# Substitutions in a minibinder against Streptococcus NudI

The binder covers a mixed surface of the Streptococcus nucleoside triphosphatase NudI, where leucines and an isoleucine lie among charged side chains and exposed backbone. The 65-residue minibinder meets it mainly through an N-terminal loop and its first two helices. All structures and outcomes are computed, with no experimental confirmation.

Target sequence: MTYLSHFGVYGICIKDGKLLCVRKNRGPYKGRYDLPGGSQEPGESLLETLERELKEETGFELKVSSHNRIFDTFVKAKGEQETVHHIFAVYDIEINDVPIQKLASHLETGEMNDSKGVEWIDLDQLTPQNASPLILKLLDPHLKASYFLDWEILSEG

Starting binder: MLSYLILYALRIELERAGDRSAETIARYARMVRRRRAEGRPVRASPEDEAWFAENPDVYRRLFGR

Each mutant derives from the best design so far, initially the starting binder. Residues belong to the binder unless assigned to the target.

## p.Met1Arg/p.Leu2Asn

Computed binding for p.Met1Arg/p.Leu2Asn is essentially unaltered. Met1 rests against target Asp140, and Leu2 against target Pro128 and Leu139, whereas their polar replacements only graze the surface. The original packing appears dispensable here, but the starting binder is retained.

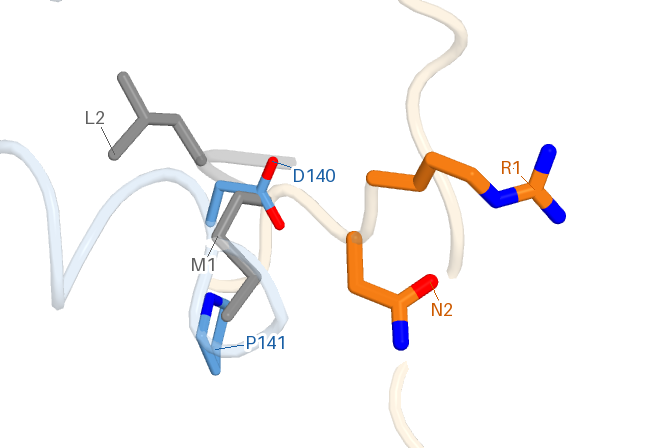
p.Met1Arg/p.Leu2Asn near target Asp140 and Pro141, with the old binder superposed on the new pose, old side chains gray, new ones orange and target residues blue. Each close-up shows one of several predicted models, with close polar atoms joined by dashes; the text follows the consensus of the predictions, so the two can differ.

## p.Leu5Lys

Versus the best design so far, p.Leu5Lys is predicted to bind far worse. Leu5 sits against target Leu123 and Leu139, and the mutant cannot be placed reliably. Burying a charge among these leucines is probably too costly.

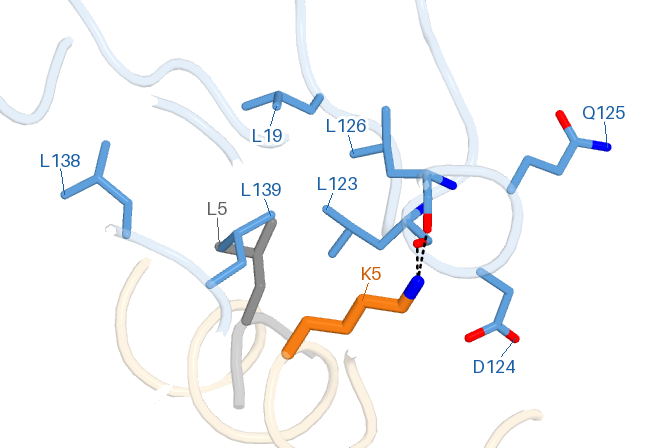
p.Leu5Lys among target Leu19, Leu123, Leu126, Leu138 and Leu139.

## p.Glu13Ile/p.Pro46Gln

The computed verdict on p.Glu13Ile/p.Pro46Gln is a large loss. Glu13 hydrogen-bonds to the backbone of target Asp16 and Gly17, while Pro46 touches target His142. No dependable pose remains. Isoleucine cannot make those side-chain bonds, although either substitution could be responsible.

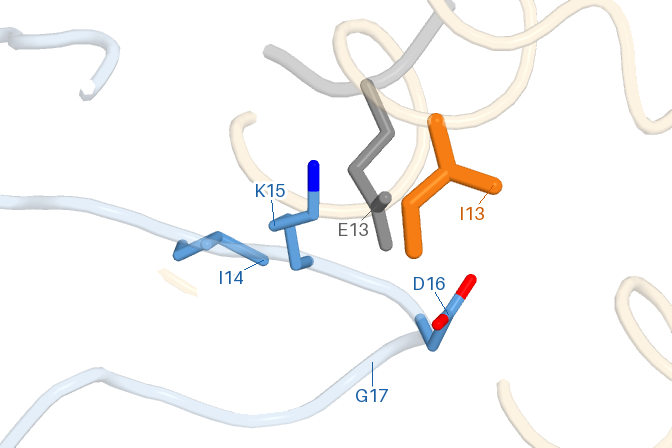
p.Glu13Ile beside target Ile14, Lys15, Asp16 and Gly17.

## p.Leu5Ile/p.Ile12Val

The p.Leu5Ile/p.Ile12Val mutant is predicted to be about as good a binder as the starting design, which stays in place. Ile5 preserves packing with target Leu123 and Leu139, and Val12 settles against target Ile14, while Met31 and Arg35 lose contact with target Asp124. Conservative aliphatic exchanges seem tolerable here.

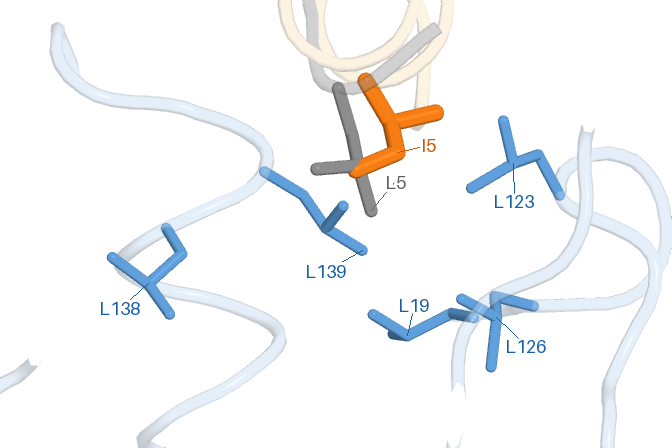
p.Leu5Ile among target Leu19, Leu123, Leu126, Leu138 and Leu139.

## p.Ala9Gly

The modelled complex with p.Ala9Gly is tighter, making this the best design so far. Ala9, in helix 1, presses against target Ile14 and Leu123, which glycine scarcely reaches. Reduced contact does not itself explain the gain, though removing the methyl group may let the helix seat more comfortably.

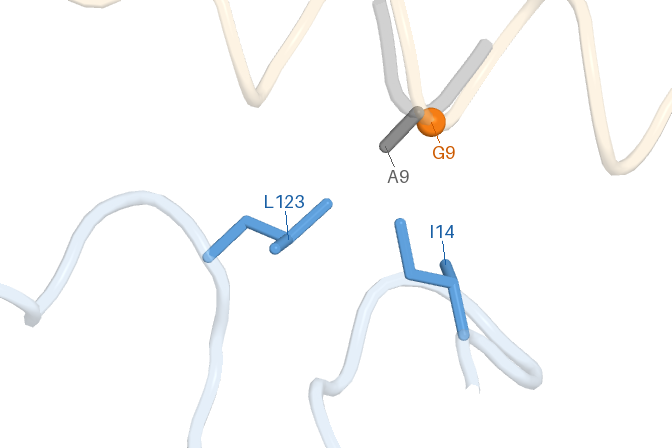
p.Ala9Gly opposite target Ile14 and Leu123.

## p.Leu5Met/p.Glu13Tyr

Computed binding for p.Leu5Met/p.Glu13Tyr is much weaker, with no reliable pose. Methionine remains hydrophobic but may fit target Leu123 and Leu139 differently. Tyrosine probably cannot reproduce the bonds from Glu13 to the target backbone. The two effects are not separated.

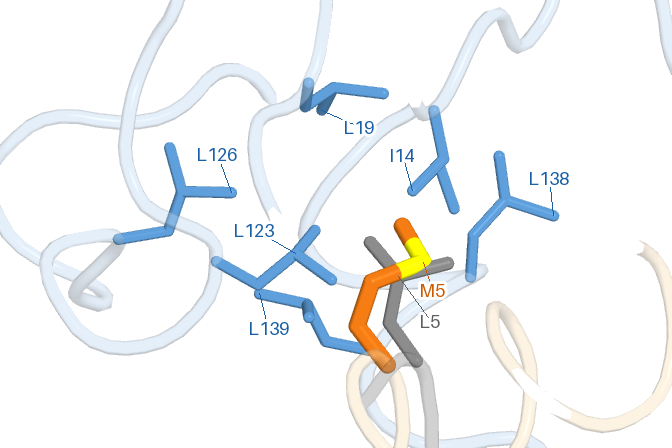
p.Leu5Met near target Ile14, Leu123, Leu138 and Leu139.

## p.Met31Phe/p.Arg34Ala

Versus the best design so far, p.Met31Phe/p.Arg34Ala is expected to bind worse. In helix 2, Phe31 keeps methionine's contacts with target Gly17 and Asp124, but Ala34 gives up the salt bridge to that aspartate. The lost charge pair is a plausible cause, as is the bulkier ring.

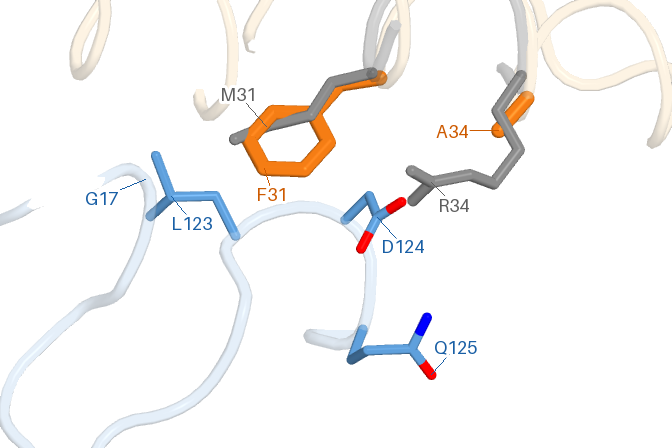
p.Met31Phe/p.Arg34Ala beside target Gly17, Leu123 and Asp124.

## p.Tyr8His/p.Glu13Phe

For p.Tyr8His/p.Glu13Phe, the predicted verdict is a large loss. Tyr8 hydrogen-bonds to target Arg69 and Asp92, which the shorter histidine may not reach, and phenylalanine lacks the hydrogen-bond acceptors of Glu13. With both polar sites altered, the binder's placement becomes uncertain.

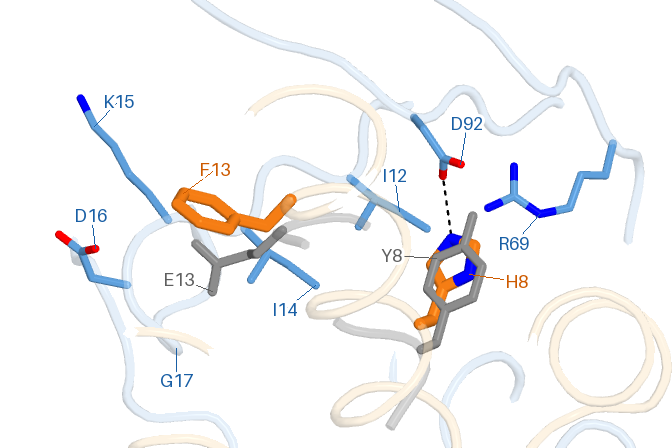
p.Tyr8His/p.Glu13Phe with target Ile14, Asp16, Gly17, Arg69 and Asp92.

## p.Tyr8Phe/p.Tyr28Ile

The p.Tyr8Phe/p.Tyr28Ile mutant is predicted to be much the weaker binder and finds no convincing pose. Phe8 lacks the hydroxyl for bonding to target Arg69 and Asp92, while Ile28 removes a ring lying against target Gly17 and Leu123. Either loss could matter.

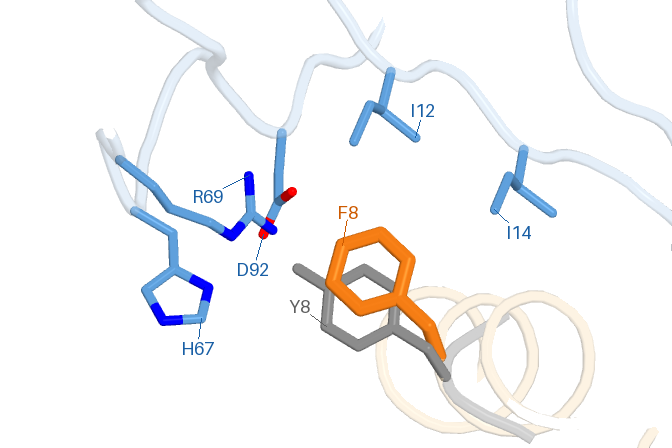
p.Tyr8Phe near target Ile14, His67, Arg69 and Asp92.

## p.Leu2Glu/p.Arg40Gln

The complex with p.Leu2Glu/p.Arg40Gln is modelled as tighter, and both substitutions join Gly9 in the best design so far. The old loop residues only brush the target. Glu2 now lies near the like-charged target Asp140, and Gln40 makes no lasting contact, so neither readily explains the gain. New packing between Tyr4 and target Leu139 may contribute.

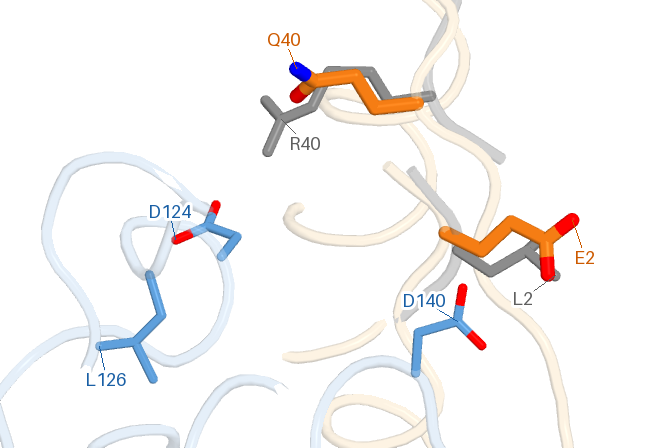
p.Leu2Glu/p.Arg40Gln with target Asp124, Leu126 and Asp140.

## p.Met1Leu/p.Arg16Val

Computation gives much weaker binding for p.Met1Leu/p.Arg16Val. Met1 by now spans target Pro128, Leu136, Leu139 and Leu143, whereas leucine keeps only the proline. Val16 still touches target Glu94 but loses arginine's salt bridge to it and the hydrogen bond to the backbone of target Ile14. Both positions may need a long side chain.

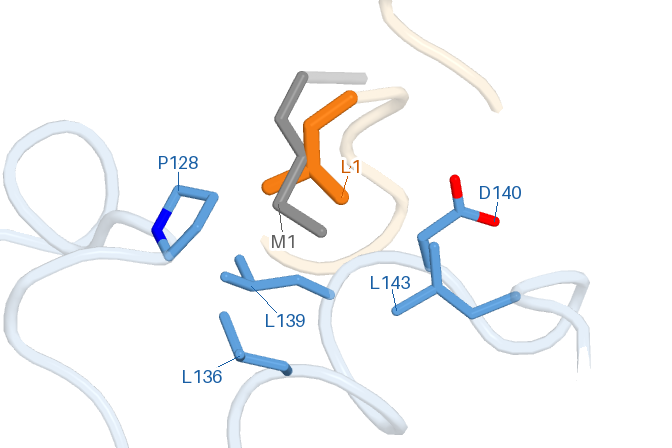
p.Met1Leu near target Pro128, Leu136, Leu139 and Leu143.

## p.Met31Ile

Versus the best design so far, p.Met31Ile is predicted to bind worse. Isoleucine retains contact with target Asp124 but not target Gly17, and Met1 slips from target Leu136 and Leu143. A shorter, β-branched side chain appears less suited to this helical position.

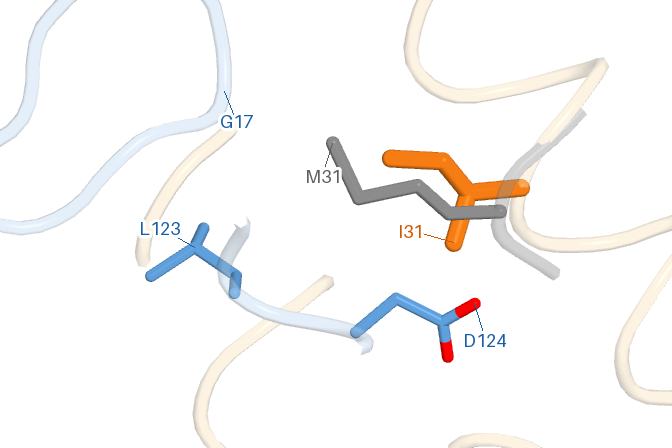
p.Met31Ile beside target Gly17, Leu123 and Asp124.

## p.Glu38Arg

The computed verdict on p.Glu38Arg is neutral, and it is not carried forward. Glu38 has no stable partner on the target, while arginine hydrogen-bonds to the backbone of target Asp124. This bond may merely repay the cost of ordering and desolvating a flexible side chain.

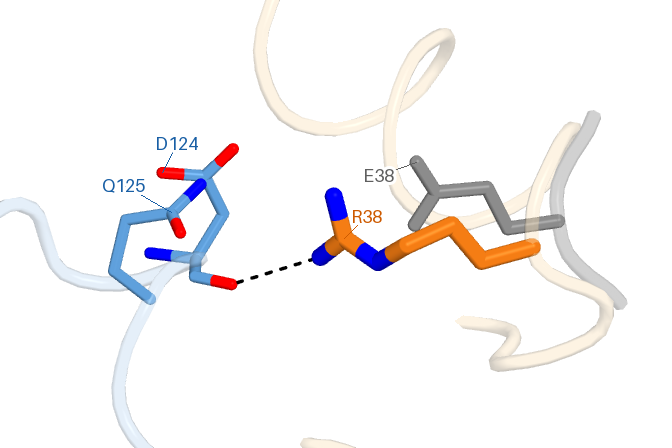
p.Glu38Arg near target Asp124 and Gln125.

## p.Tyr4Leu/p.Tyr28Asn

The p.Tyr4Leu/p.Tyr28Asn mutant is expected to be a far weaker binder. Tyr4 lies along the target from Leu139 to His142, and Tyr28 covers target Gly17 and Leu123. The smaller replacements yield no trustworthy pose, suggesting that at least one broad ring is needed.

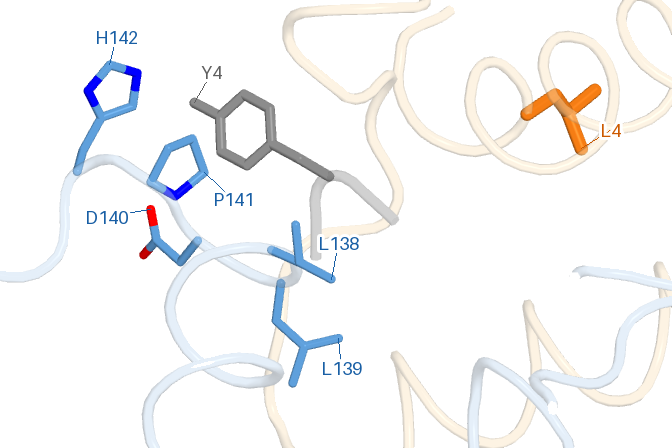
p.Tyr4Leu beside target Leu138 to His142, with the mutant superposed on the earlier design's pose.

## p.Ile12Leu/p.Met31Ile

The modelled complex with p.Ile12Leu/p.Met31Ile is less tight than with the best design so far. Leu12 makes fuller contact with target Asp92, but Ile31 again misses target Gly17. Since p.Met31Ile is unfavorable alone, the added packing apparently fails to compensate.

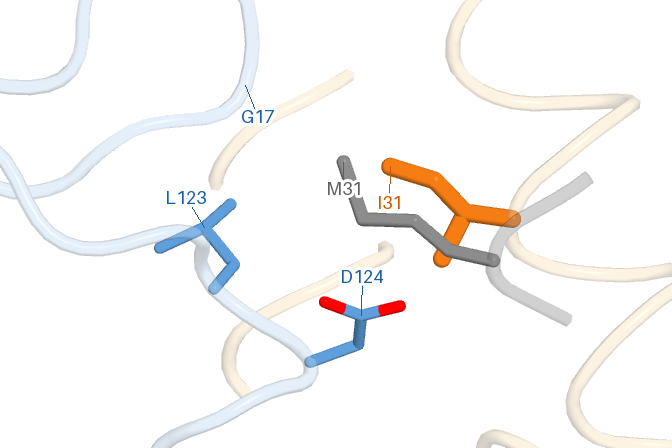
p.Met31Ile with target Gly17, Leu123 and Asp124.

## p.Ser3Ile/p.Gln40Arg

Computed binding for p.Ser3Ile/p.Gln40Arg is weaker. Ile3 rests on target Leu139, which serine hardly reaches, and the restored Arg40 skims target Leu126 and Thr127. These contacts do not explain the decline or show which substitution causes it.

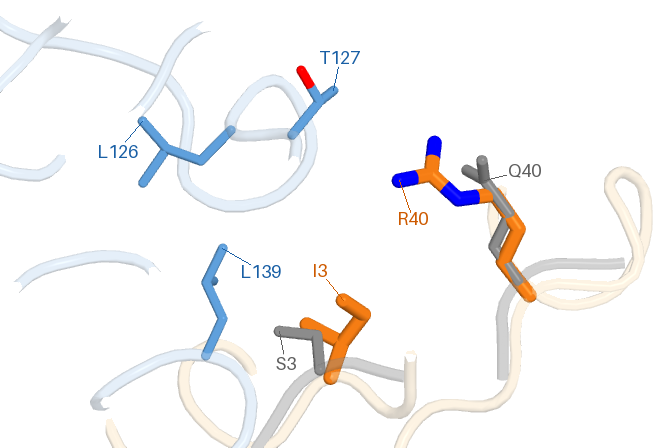
p.Ser3Ile/p.Gln40Arg with target Leu126, Thr127 and Leu139.

## p.Glu38Arg/p.Gly64Ala

Against the best design so far, p.Glu38Arg/p.Gly64Ala is predicted to bind worse. Arg38 only grazes target Asp124 this time, and neither residue at position 64 engages the target. Because p.Glu38Arg alone is neutral, Ala64 or the combination may act indirectly, perhaps through the binder's conformation.

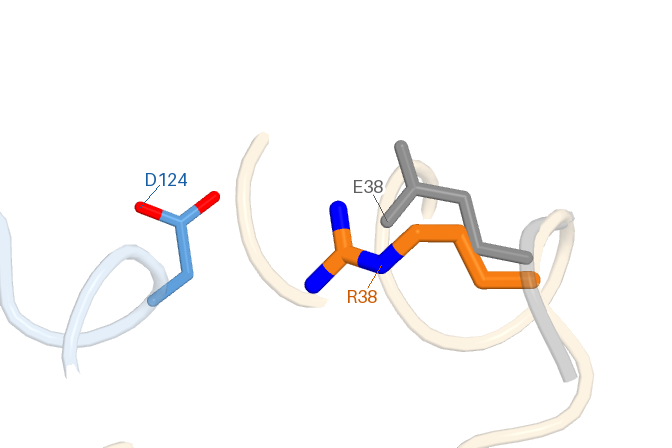
p.Glu38Arg near target Asp124.

## p.Glu47Leu

For p.Glu47Leu, the predicted verdict is a loss. Glu47, in helix 3, lightly touches target His67, and leucine makes no persistent contact. Met1 also leaves target Leu136 and Leu143, so the effect may be indirect.

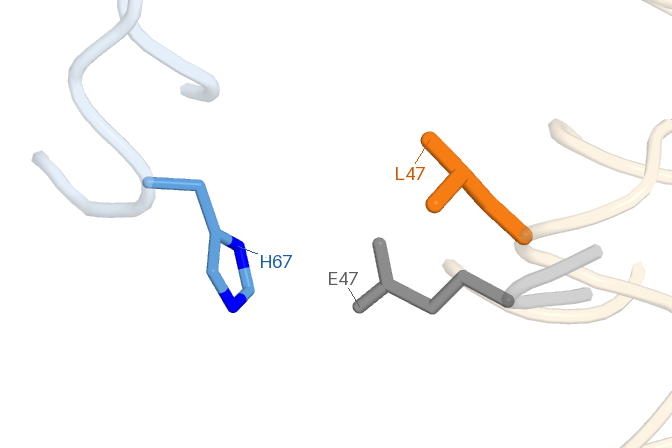
p.Glu47Leu near target His67.

## p.Tyr4Trp

The p.Tyr4Trp mutant is predicted to be much the weaker binder. Tryptophan keeps the backbone hydrogen bond to target Leu139 and contact with target Pro141, but trades packing on target Leu139, Asp140 and His142 for target Leu138. Met1 again loses target Leu136 and Leu143, suggesting that the larger ring displaces the N-terminus.

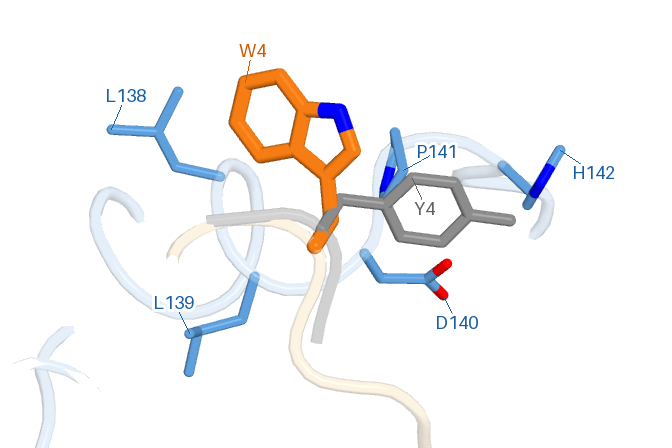
p.Tyr4Trp beside target Leu138 to His142.

## The design carrying p.Leu2Glu/p.Ala9Gly/p.Arg40Gln

The best design overall carries p.Leu2Glu/p.Ala9Gly/p.Arg40Gln. It is predicted to bind far better than the starting binder, and its interface is modelled with confidence.

Final binder: MESYLILYGLRIELERAGDRSAETIARYARMVRRRRAEGQPVRASPEDEAWFAENPDVYRRLFGR

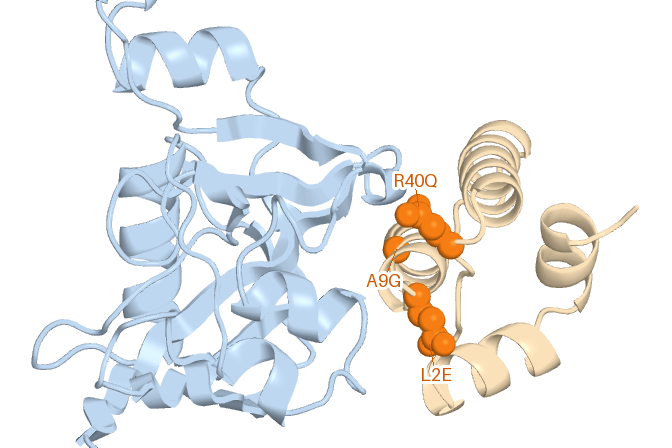
The final complex, with the target pale blue, the binder pale orange and side chains that differ from the start as orange spheres.

## What this target wants from a binder

The predictions favor an aliphatic residue at position 5 against target Leu123 and Leu139, tyrosine at 4 along the target's Asp140 to His142 loop, glycine at 9, and methionine at 31 reaching target Gly17.

Paired substitutions, which give less certain evidence, support keeping the polar contacts: Tyr8 with target Arg69 and Asp92, Glu13 with the backbone of target Asp16 and Gly17, Arg16 with target Glu94, and Arg34 with target Asp124. They also support Met1 and Tyr28 for packing, and Glu2 together with Gln40.

The predictions disfavor lysine at 5, tryptophan at 4, isoleucine at 31, leucine at 47 and every tested pair that replaces Tyr8 or Glu13. Added contacts at positions 3, 12 and 38 bring no predicted gain in the mutants examined, so preserving the existing fit appears more useful than enlarging it.